# Mutations in a minibinder against an actinomycete alpha/beta hydrolase

The binder covered a largely helical surface on an alpha/beta hydrolase family protein from Actinomycetes, where a hydrophobic patch lay between acidic residues and arginine-bearing loops. All structures and outcomes described here were computational predictions, not experimental measurements.

Target sequence: MRCAGPGPAPAGDRNPDPPCGPVRTGTTATMTAMDVVLVPGANHGGWWYRPVVERLEALGHRGIAVTLDGLDPAEPEPDRPITLETHVCELVDLVRGLPEPVVAVGHSYAGSVLSGAADRAPDRFRSLVYVDAFVPEDGDSAWSMTLGWEHEWYVDGSGRTGRYVDPLPFFDERAVAHPIATLLQRSRLTGAWRTVADKHYVAAISQDWLPQSPFVETAAGLRADPAWTVHDLDETHDVLASGPDALVGVLEEVLAGLR

Starting binder, 87 residues: MVEFQKIGDGTYEFIVNVNGTEFILTVNFPDDDEYLEEVRELLEELAKMPLSPERIKRAIRMIVYAFGFDPNEIVFYDDDDEEEEIR

A model of the two together, with the target as the first chain:
């Protein structure tokens, strides 16, 4: 089940693409194209990031919106539990299969996926961008990092099956049930993820998320940490509800900082 | 407080004490015990929470079922000594 350290790199099995295509002439030719891997939060799939992908591509980058195991209703139910480790290994496999290290963006629950994957393969990440998200320590889970109302949601929303939690009523109609073991399983971190030098936290500061947000305290702690850059967005927890502009603005700053 | 022991092939008994109420359940992990420690740790966290007995039972079911055991193998015994059907 666990993705161990350096696994086989399948990239050697494929005919590589040609070297980078023709560089555009003029002042815009200096930007290096990046792969930007976009990981949505609980109950959401890559469809949530579609407007961001379009904007990144217009800027000359490749947006890769992930739909994690258990979040694609077209896929059959697996025989085994889908856990946080399942999602971590999925992201590790993705980034190891790409030609260059990536900018990884994780919303909400996906912060735990980011930290787990970066802990396994830190050399595959140029930057980590946590968007109103968990930033776990070793042993933390969504369950341990959340407030009582989220525990009520998990228990009540896991109804008949106990394996999935239904979306909250105000979620987008495309949201699907989320594998609950991913929210219960503890992050297992050696600390290697901290060696990724470029780390960003995007705080959604417009307060509308249920009685209390677990992310307010996270953002407050990171503002004092020189290893992090904290960005404040006048957005709700659903940071794309008003469109992609605010988040894309942060991503442009992150990408510009990488050259 | 959570205690457990193996009582048969793939079968474990959990004893979960929450605010003086003791929940005893039998769990069968038919394929392997990979997630046994995960379940134990979550039940220990749960045992510290100020929840009603009914909420605790539902949370225990959620925790153990999430990690792959068969919910038809969960049998609770409580202060009434009445076996309760579980989902």
């Amino acid at each position: 089940m666990r993705c161990a350290g350096p696994g086989p790199a399948p990239a050697g099995d494929r005919n590589p693409d040609p070297p980078c295509g023709p560089v555009r002439t003029g002042t815009t030719a200096t930007m290096t194209a990046m792969d930007v891997v976009l990981v949505p939060g609980a109950n959401h799939g890559g469809w949530w990031y579609r407007p961001v992908v379009e904007r990144l591509e217009a800027l000359g980058h490749r947006g890769i919106a992930v739909t994690l195991d258990g979040l694609d209703p077209a896929e059959p139910e697996p025989d085994r539990p889908i856990t946080l480790e399942t999602h971590v290994c999925e992201l590790v496999d993705l980034v190891r299969g790409l030609p260059e290290p990536v900018v990884a963006v994780g919303h909400s629950y996906a912060g735990s996926v980011l930290s787990g994957a970066a802990d396994r393969a830190p050399d595959r990440f140029r930057s980590l961008v946590y968007v109103d998200a968990f930033v776990p320590e070793d042993g933390d889970s969504a369950w341990s990092m959340t407030l009582g109302w989220e525990h009520e949601w998990y228990v009540d929303g896991s109804g008949r099956t106990g394996r999935y939690v239904d979306p909250l009523p105000f979620f987008d109609e495309r949201a699907v049930a989320h594998p609950i073991a991913t929210l219960l399983q503890r992050s297992r971190l050696t600390g290697a993820w901290r060696t990724v030098a470029d780390k960003h936290y995007v705080a959604a500061i417009s307060q509308d998320w249920l009685p209390q947000s677990p992310f307010v305290e996270t953002a407050a702690g990171l503002r004092a940490d020189p290893a992090w850059t904290v960005h404040d967005l006048d957005e709700t927890h659903d940071v794309l509800a008003s469109g992609p502009d605010a988040l894309v603005g942060v991503l442009e700053e992150v990408l510009a900082g990488l050259r | 407080m959570v205690e457990f022991q193996k009582i048969g092939d793939g079968t474990y008994e959990f004893i979960v004490n929450v605010n003086g109420t003791e929940f005893i359940l039998t769990v069968n992990f038919p394929d392997d015990d990979e997630y046994l420690e995960e379940v134990r740790e979550l039940l220990e966290e749960l045992a510290k929470m100020p929840l009603s007995p009914e909420r605790i039972k539902r949370a225990i079911r959620m925790i153990v079922y999430a990690f792959g055991f068969d919910p038809n193998e969960i049998v609770f015994y409580d202060d009434d000594d009445e076996e309760e059907e579980i989902r």

The binder's second helix placed Met62 and Phe67 on the hydrophobic patch, and Arg55 and Arg58 beside target Asp156. Its first helix carried Tyr35, Glu38 and Glu41 toward the target's loops. Every mutation was in the binder, and each mutant was compared with the parent sequence, the best design up to that point.

## Arg55→Lys, Arg58→Gln and Phe67→Leu

Predicted affinity decreased sharply. In the second helix, Lys55 kept the salt bridge to target Asp156, whereas Gln58 exchanged it for a backbone hydrogen bond to Val155. Leu67 lost the phenylalanine's packing against target Thr83, Ala181, Leu184 and Gln185, possibly because it was too small.

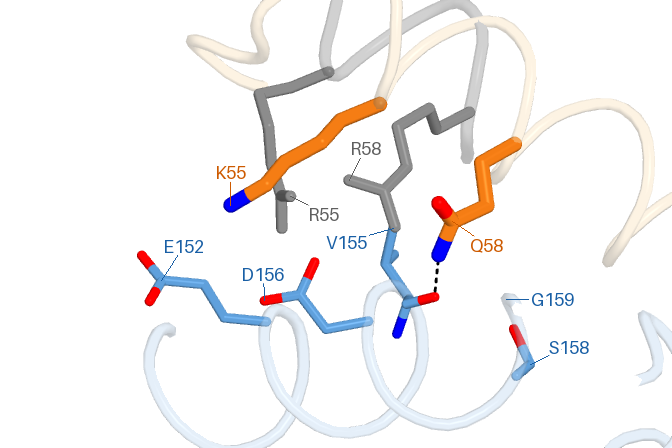
Arg55→Lys and Arg58→Gln near target Val155 and Asp156, with old side chains gray, new ones orange and target residues blue. Throughout, dashed lines are the polar contacts of just the one model drawn; the text follows the consensus of the predictions, so the two can differ.

## Asp32→Tyr, Met62→Arg and Phe67→Gly

The predicted loss was large, and the binder could not be placed reliably. Met62 had nestled among target Trp143, Tyr154, Val155, Ile180 and Leu184, an unlikely home for a charge, while glycine removed the ring at 67.

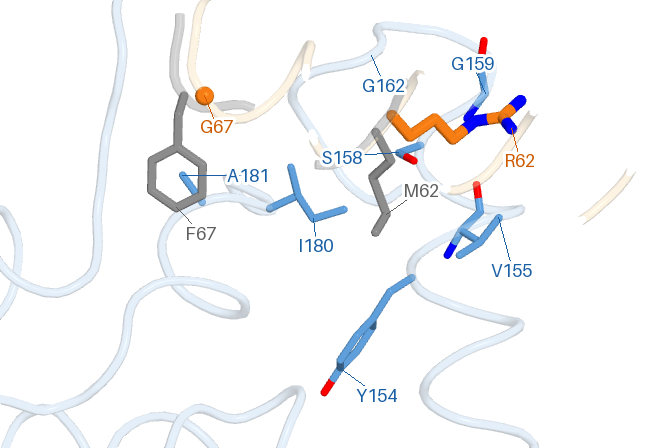
Met62→Arg and Phe67→Gly near target Tyr154, Ile180 and Ala181.

## Asp32→Asn, Tyr35→Trp and Arg58→Lys

Computed binding hardly changed. Trp35 rested on target Pro81 and Thr83 as tyrosine had, and loop position 32 remained uninvolved. Lys58 traded the bridge to target Asp156 for packing on Val155, suggesting that this bridge was dispensable.

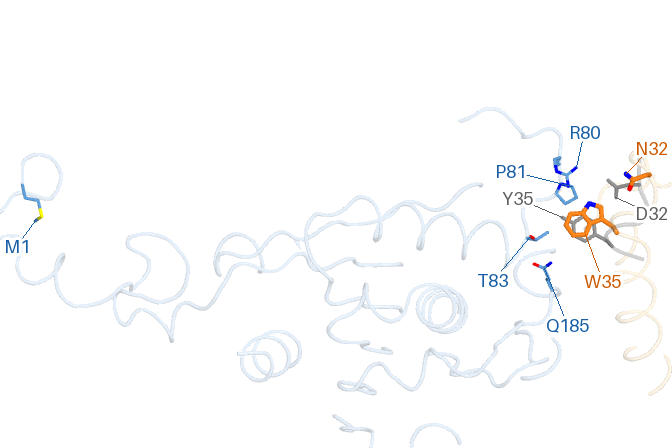
Tyr35→Trp and Asp32→Asn near target Pro81 and Thr83.

## Glu38→Gln, Arg55→Thr and Arg87→Gln

The predicted effect was negative. Neutral Gln38 gave up the salt bridge to target Arg188, and short Thr55 lost both Val155 and Asp156. Either lost charge pair may have mattered; the terminal residue 87 made no lasting contact before or after.

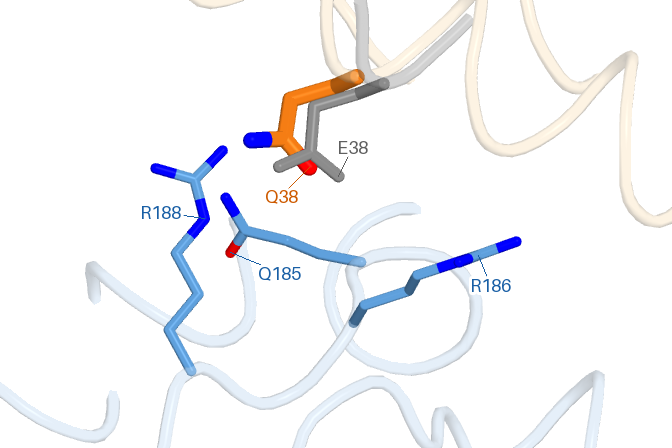
Glu38→Gln beside target Gln185, Arg186 and Arg188.

## Glu34→Met, Glu38→Pro and Ala59→Met

Computed binding went down steeply. The salt bridges from binder positions 34 and 38 to target Arg80 and Arg188 disappeared, and proline may have disturbed the first helix. Met59 reached target Trp143 and Val155, but the binder's Met62 lost Trp143 and Tyr154.

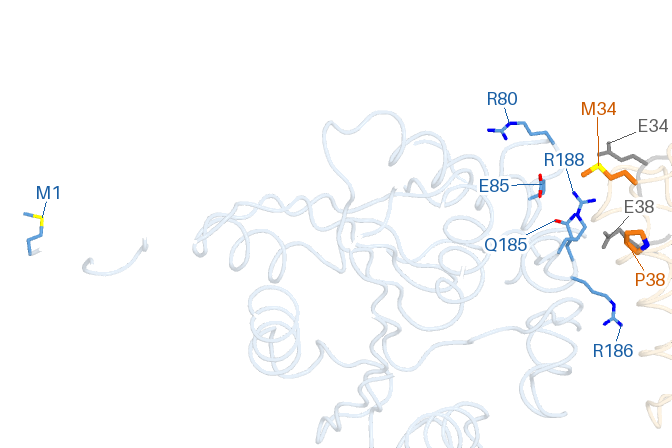
Glu38→Pro and Glu34→Met near target Arg80 and Arg188.

## Asp32→Ser, Tyr35→Pro and Ile63→Leu

These mutations were predicted to destabilize the complex greatly. Pro35 abandoned target Pro81 and Thr83, and Met62 again lost Trp143 and Tyr154. New contacts, including Leu63 against target Leu184, evidently did not compensate.

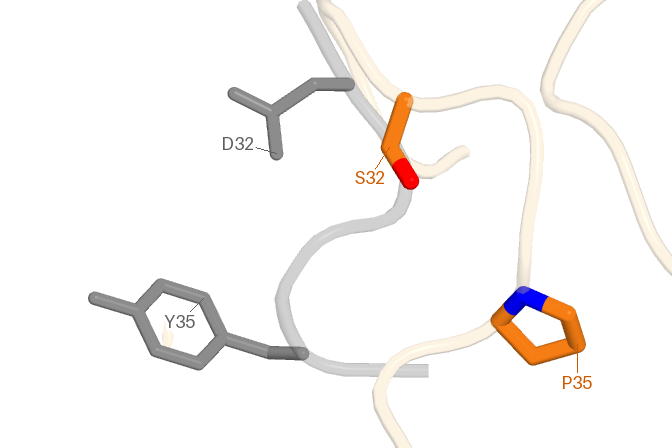
Tyr35→Pro and Asp32→Ser, with the old binder overlaid on the new pose and no target residue near enough to draw.

## Glu38→Leu, Arg58→His and Tyr65→Gln

Predicted affinity decreased. Leu38 still touched target Gln185 but could not pair with Arg188, and His58 moved from Asp156 to Val155. Gln65, late in the second helix, lost the tyrosine's hydrogen bond to target Thr161, although its backbone bonded to Arg163.

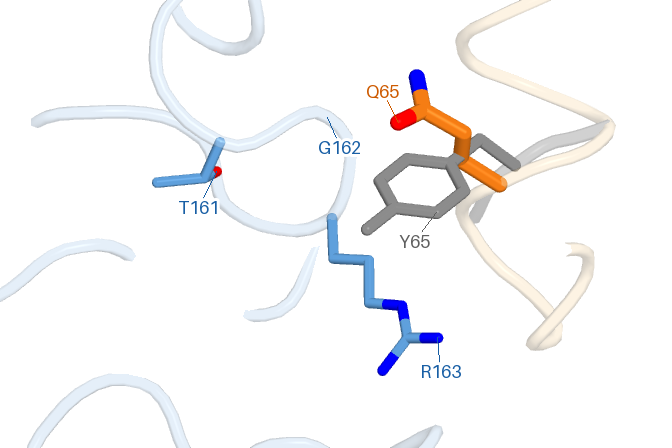
Tyr65→Gln beside target Thr161, Gly162 and Arg163.

## Arg55→Lys, Ala66→Leu and Gly68→Asp

The result was a predicted loss. Leu66 extended beyond target Ala181 to Leu184 and Gln185, and Asp68, in the following loop, met Pro81. The binder shifted, perhaps to accommodate this bulk, losing Tyr35's packing and Glu38's bridge to target Arg188.

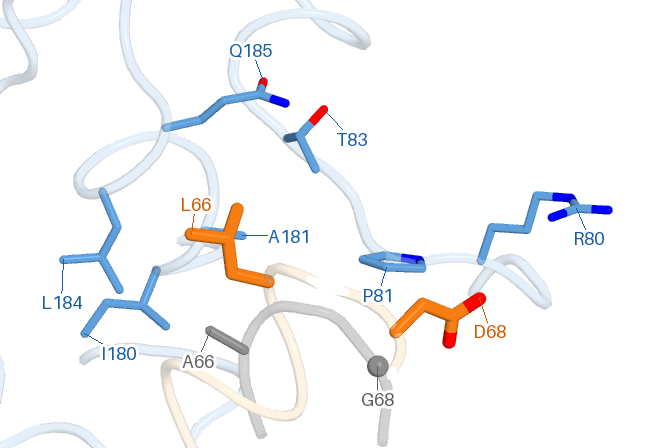
Ala66→Leu and Gly68→Asp near target Pro81, Ala181 and Leu184.

## Tyr35→Leu, Met62→Phe and Arg87→Val

Computed binding fell markedly. Leu35 no longer reached target Pro81 or Thr83. Phe62 retained target Val155, Ile180 and Leu184 but missed Trp143 and Tyr154, so a rigid ring seemed to fit less well than flexible methionine.

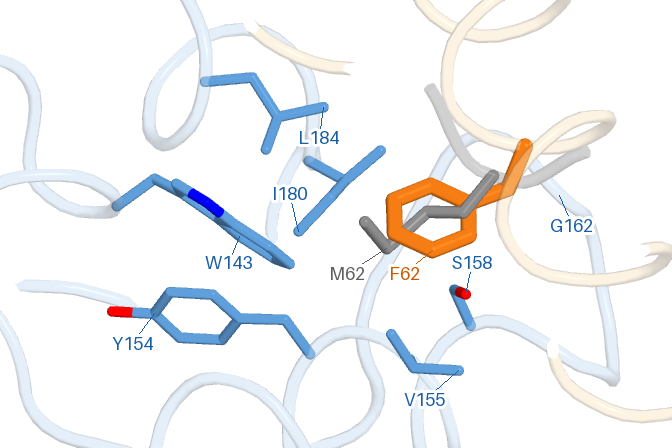
Met62→Phe among target Trp143, Tyr154, Val155 and Leu184.

## Asp32→Ser, Glu45→Asp and Arg87→Asn

The predicted effect was neutral. In the first helix, Asp45 gained a salt bridge to target Arg186 as Glu41 lost its own, apparently an even exchange. Positions 32 and 87 stayed outside the interface.

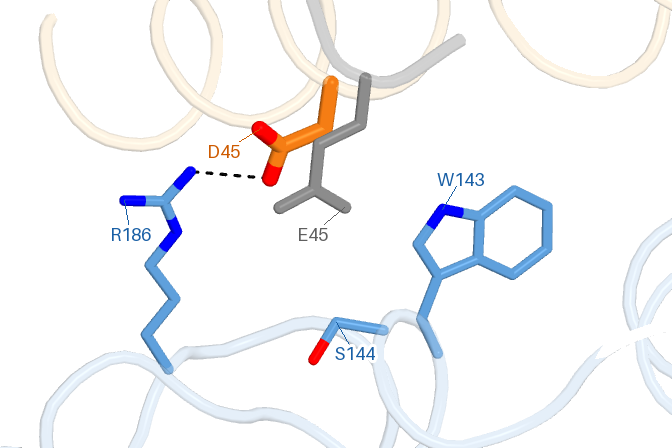
Glu45→Asp near target Trp143 and Arg186.

## Glu41→Lys, Ala66→Gly and Phe67→Tyr

Predicted affinity held steady. Tyr67 preserved most of the ring's packing and added a hydrogen bond to the backbone of target Gln185. This may have offset Lys41's lost bridge to target Arg186 and Gly66's looser contact with Ala181.

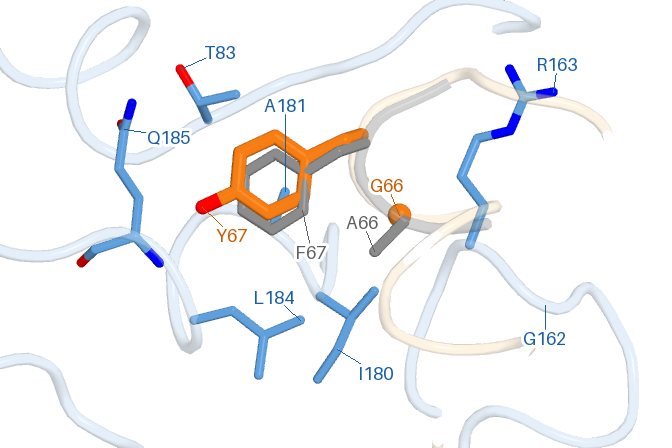
Phe67→Tyr and Ala66→Gly near target Thr83, Ala181 and Gln185.

## Glu41→Asp, Ala59→Gln and Phe67→Leu

The predicted effect was strongly negative, and no dependable binding arrangement emerged. Leucine again replaced the ring at 67, while Gln59 introduced polar bulk beside target Val155 and Asp41 shortened the acid facing Arg186. Their contributions could not be separated.

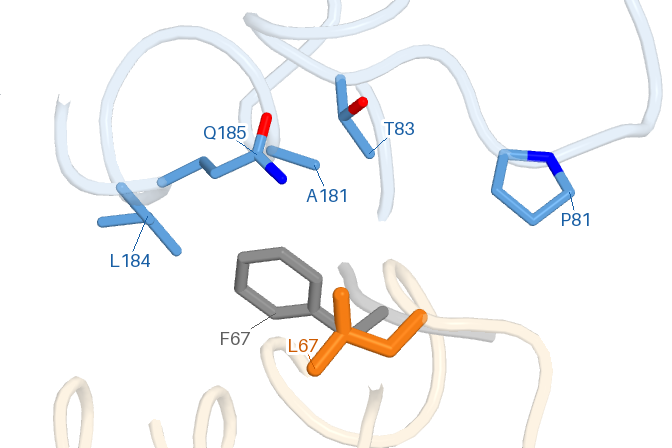
Phe67→Leu near target Thr83, Ala181 and Leu184.

## Glu45→Lys, Met62→Arg and Ile63→Tyr

Predicted affinity dropped severely, leaving the binder's position uncertain. Arg62 once more brought a charge to the hydrophobic patch, although enlarging residue 63 beside target Leu184 or reversing the charge at 45 could also have contributed.

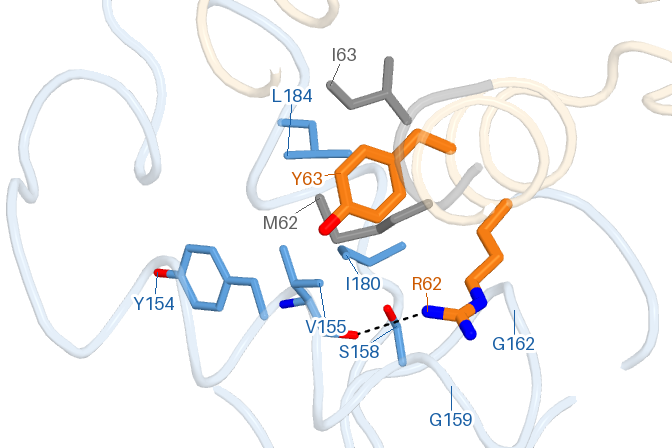
Met62→Arg and Ile63→Tyr near target Tyr154, Ile180 and Leu184.

## Met62→Gln, Tyr65→Ile and Ala66→Leu

This mutant gave a large predicted loss and no trustworthy model of the complex. Polar Gln62 probably suited the patch poorly, the isoleucine side chain could not hydrogen-bond to target Thr161, and Leu66 may have crowded Ala181.

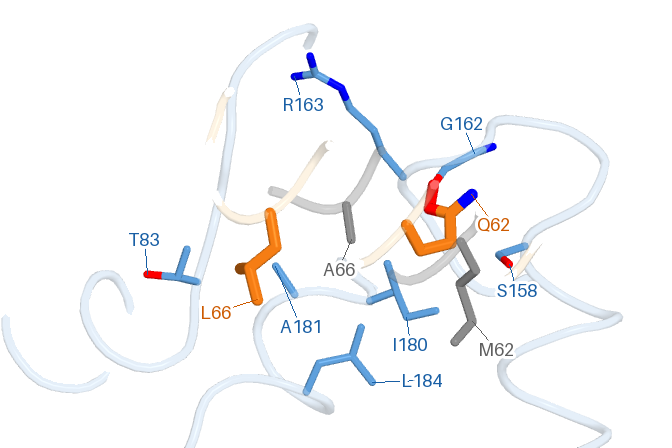
Met62→Gln and Ala66→Leu near target Ile180, Ala181 and Leu184.

## Glu41→Tyr, Tyr65→Arg and Ala66→Gly

Predicted affinity increased, and this mutant became the parent sequence. Tyr41 lay against target Arg186 in place of the former salt bridge. Binder Glu38 switched from target Arg188 to Arg186, adding packing and a backbone hydrogen bond. Arg65 kept the hydrogen bond to target Thr161 and bonded through its backbone to Arg163, despite their like charges. Gly66 only grazed the target, perhaps allowing a closer approach, but no mutation could be credited alone.

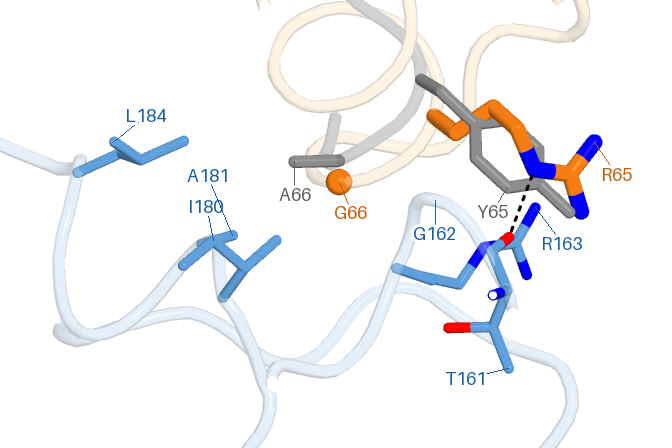
Tyr65→Arg and Ala66→Gly near target Thr161, Arg163 and Ala181.

## Ala59→Pro, Gly66→Phe and Phe67→Ile

Relative to the new parent sequence, computed binding went down sharply. Phe66 reached target Thr83 and Ala181, but Ile67 lost its hold, the binder shifted, and Tyr35 left target Thr83. Pro59 still touched target Val155, though it may have strained the second helix.

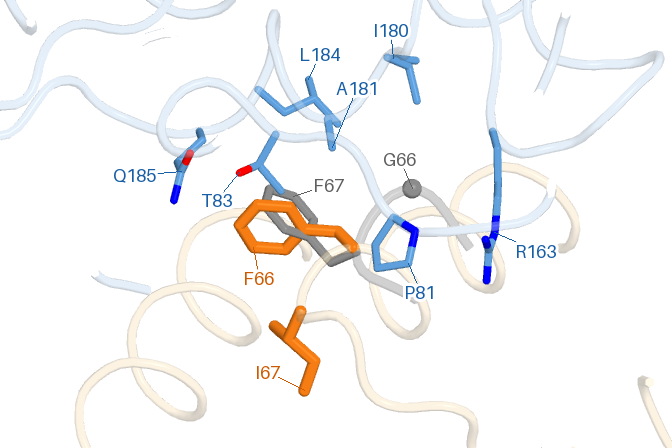
Gly66→Phe and Phe67→Ile near target Thr83, Ala181 and Leu184.

## Glu34→Asp, Leu51→Arg and Arg55→Lys

The mutations were predicted to stabilize the complex and were retained. Loop residue 51, previously uninvolved, now hydrogen-bonded to target His151 and formed a salt bridge with Glu152. Lys55 added Glu152 and Val155 to the existing bridge with target Asp156, while Asp34 made no lasting contact. Fuller pairing with the acidic edge plausibly outweighed binder Met49's lost packing on target Trp143.

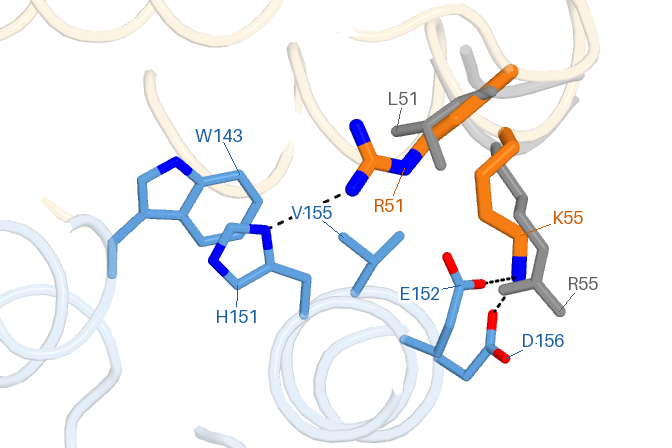
Arg55→Lys and Leu51→Arg near target His151, Glu152 and Asp156.

## The resulting design and the target's preferences

This last mutant was the best overall, with a confidently modelled interface. It carried Glu34→Asp, Glu41→Tyr, Leu51→Arg, Arg55→Lys, Tyr65→Arg and Ala66→Gly.

Final binder: MVEFQKIGDGTYEFIVNVNGTEFILTVNFPDDDDYLEEVRYLLEELAKMPRSPEKIKRAIRMIVRGFGFDPNEIVFYDDDDEEEEIR

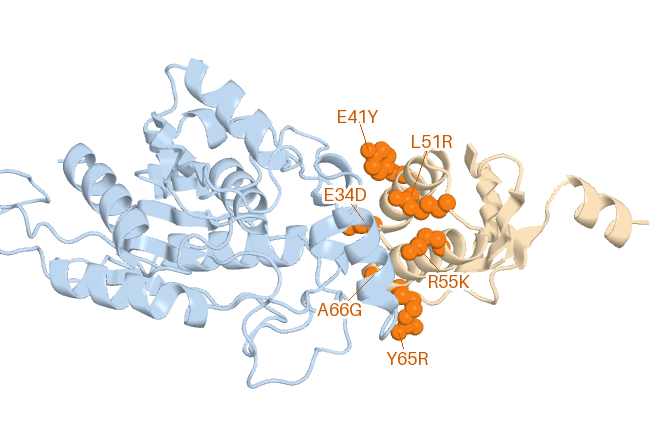
The final complex, with the target pale blue, the binder pale orange and mutated side chains as orange spheres.

Because mutations were always combined, preferences at single positions remained inferences. The predictions favored flexible, hydrophobic methionine at binder position 62, filling the patch around target Trp143, Tyr154 and Leu184. They also favored aromatic rings near target Thr83: phenylalanine or tyrosine at 67, and tyrosine or tryptophan at 35.

Around this core, they favored positive side chains at 51, 55 and 58 facing target Glu152 and Asp156, and glutamate at 38 facing Arg186 or Arg188, with Tyr41 alongside. Position 65 appeared to suit a long hydrogen-bond donor able to reach target Thr161, while 59 and 66 seemed best kept small.

The changes to avoid, each associated with predicted losses, were replacing Met62, removing the ring at 35 or 67, neutralizing Glu38, enlarging residue 59 or 66, and introducing proline into the interface helices.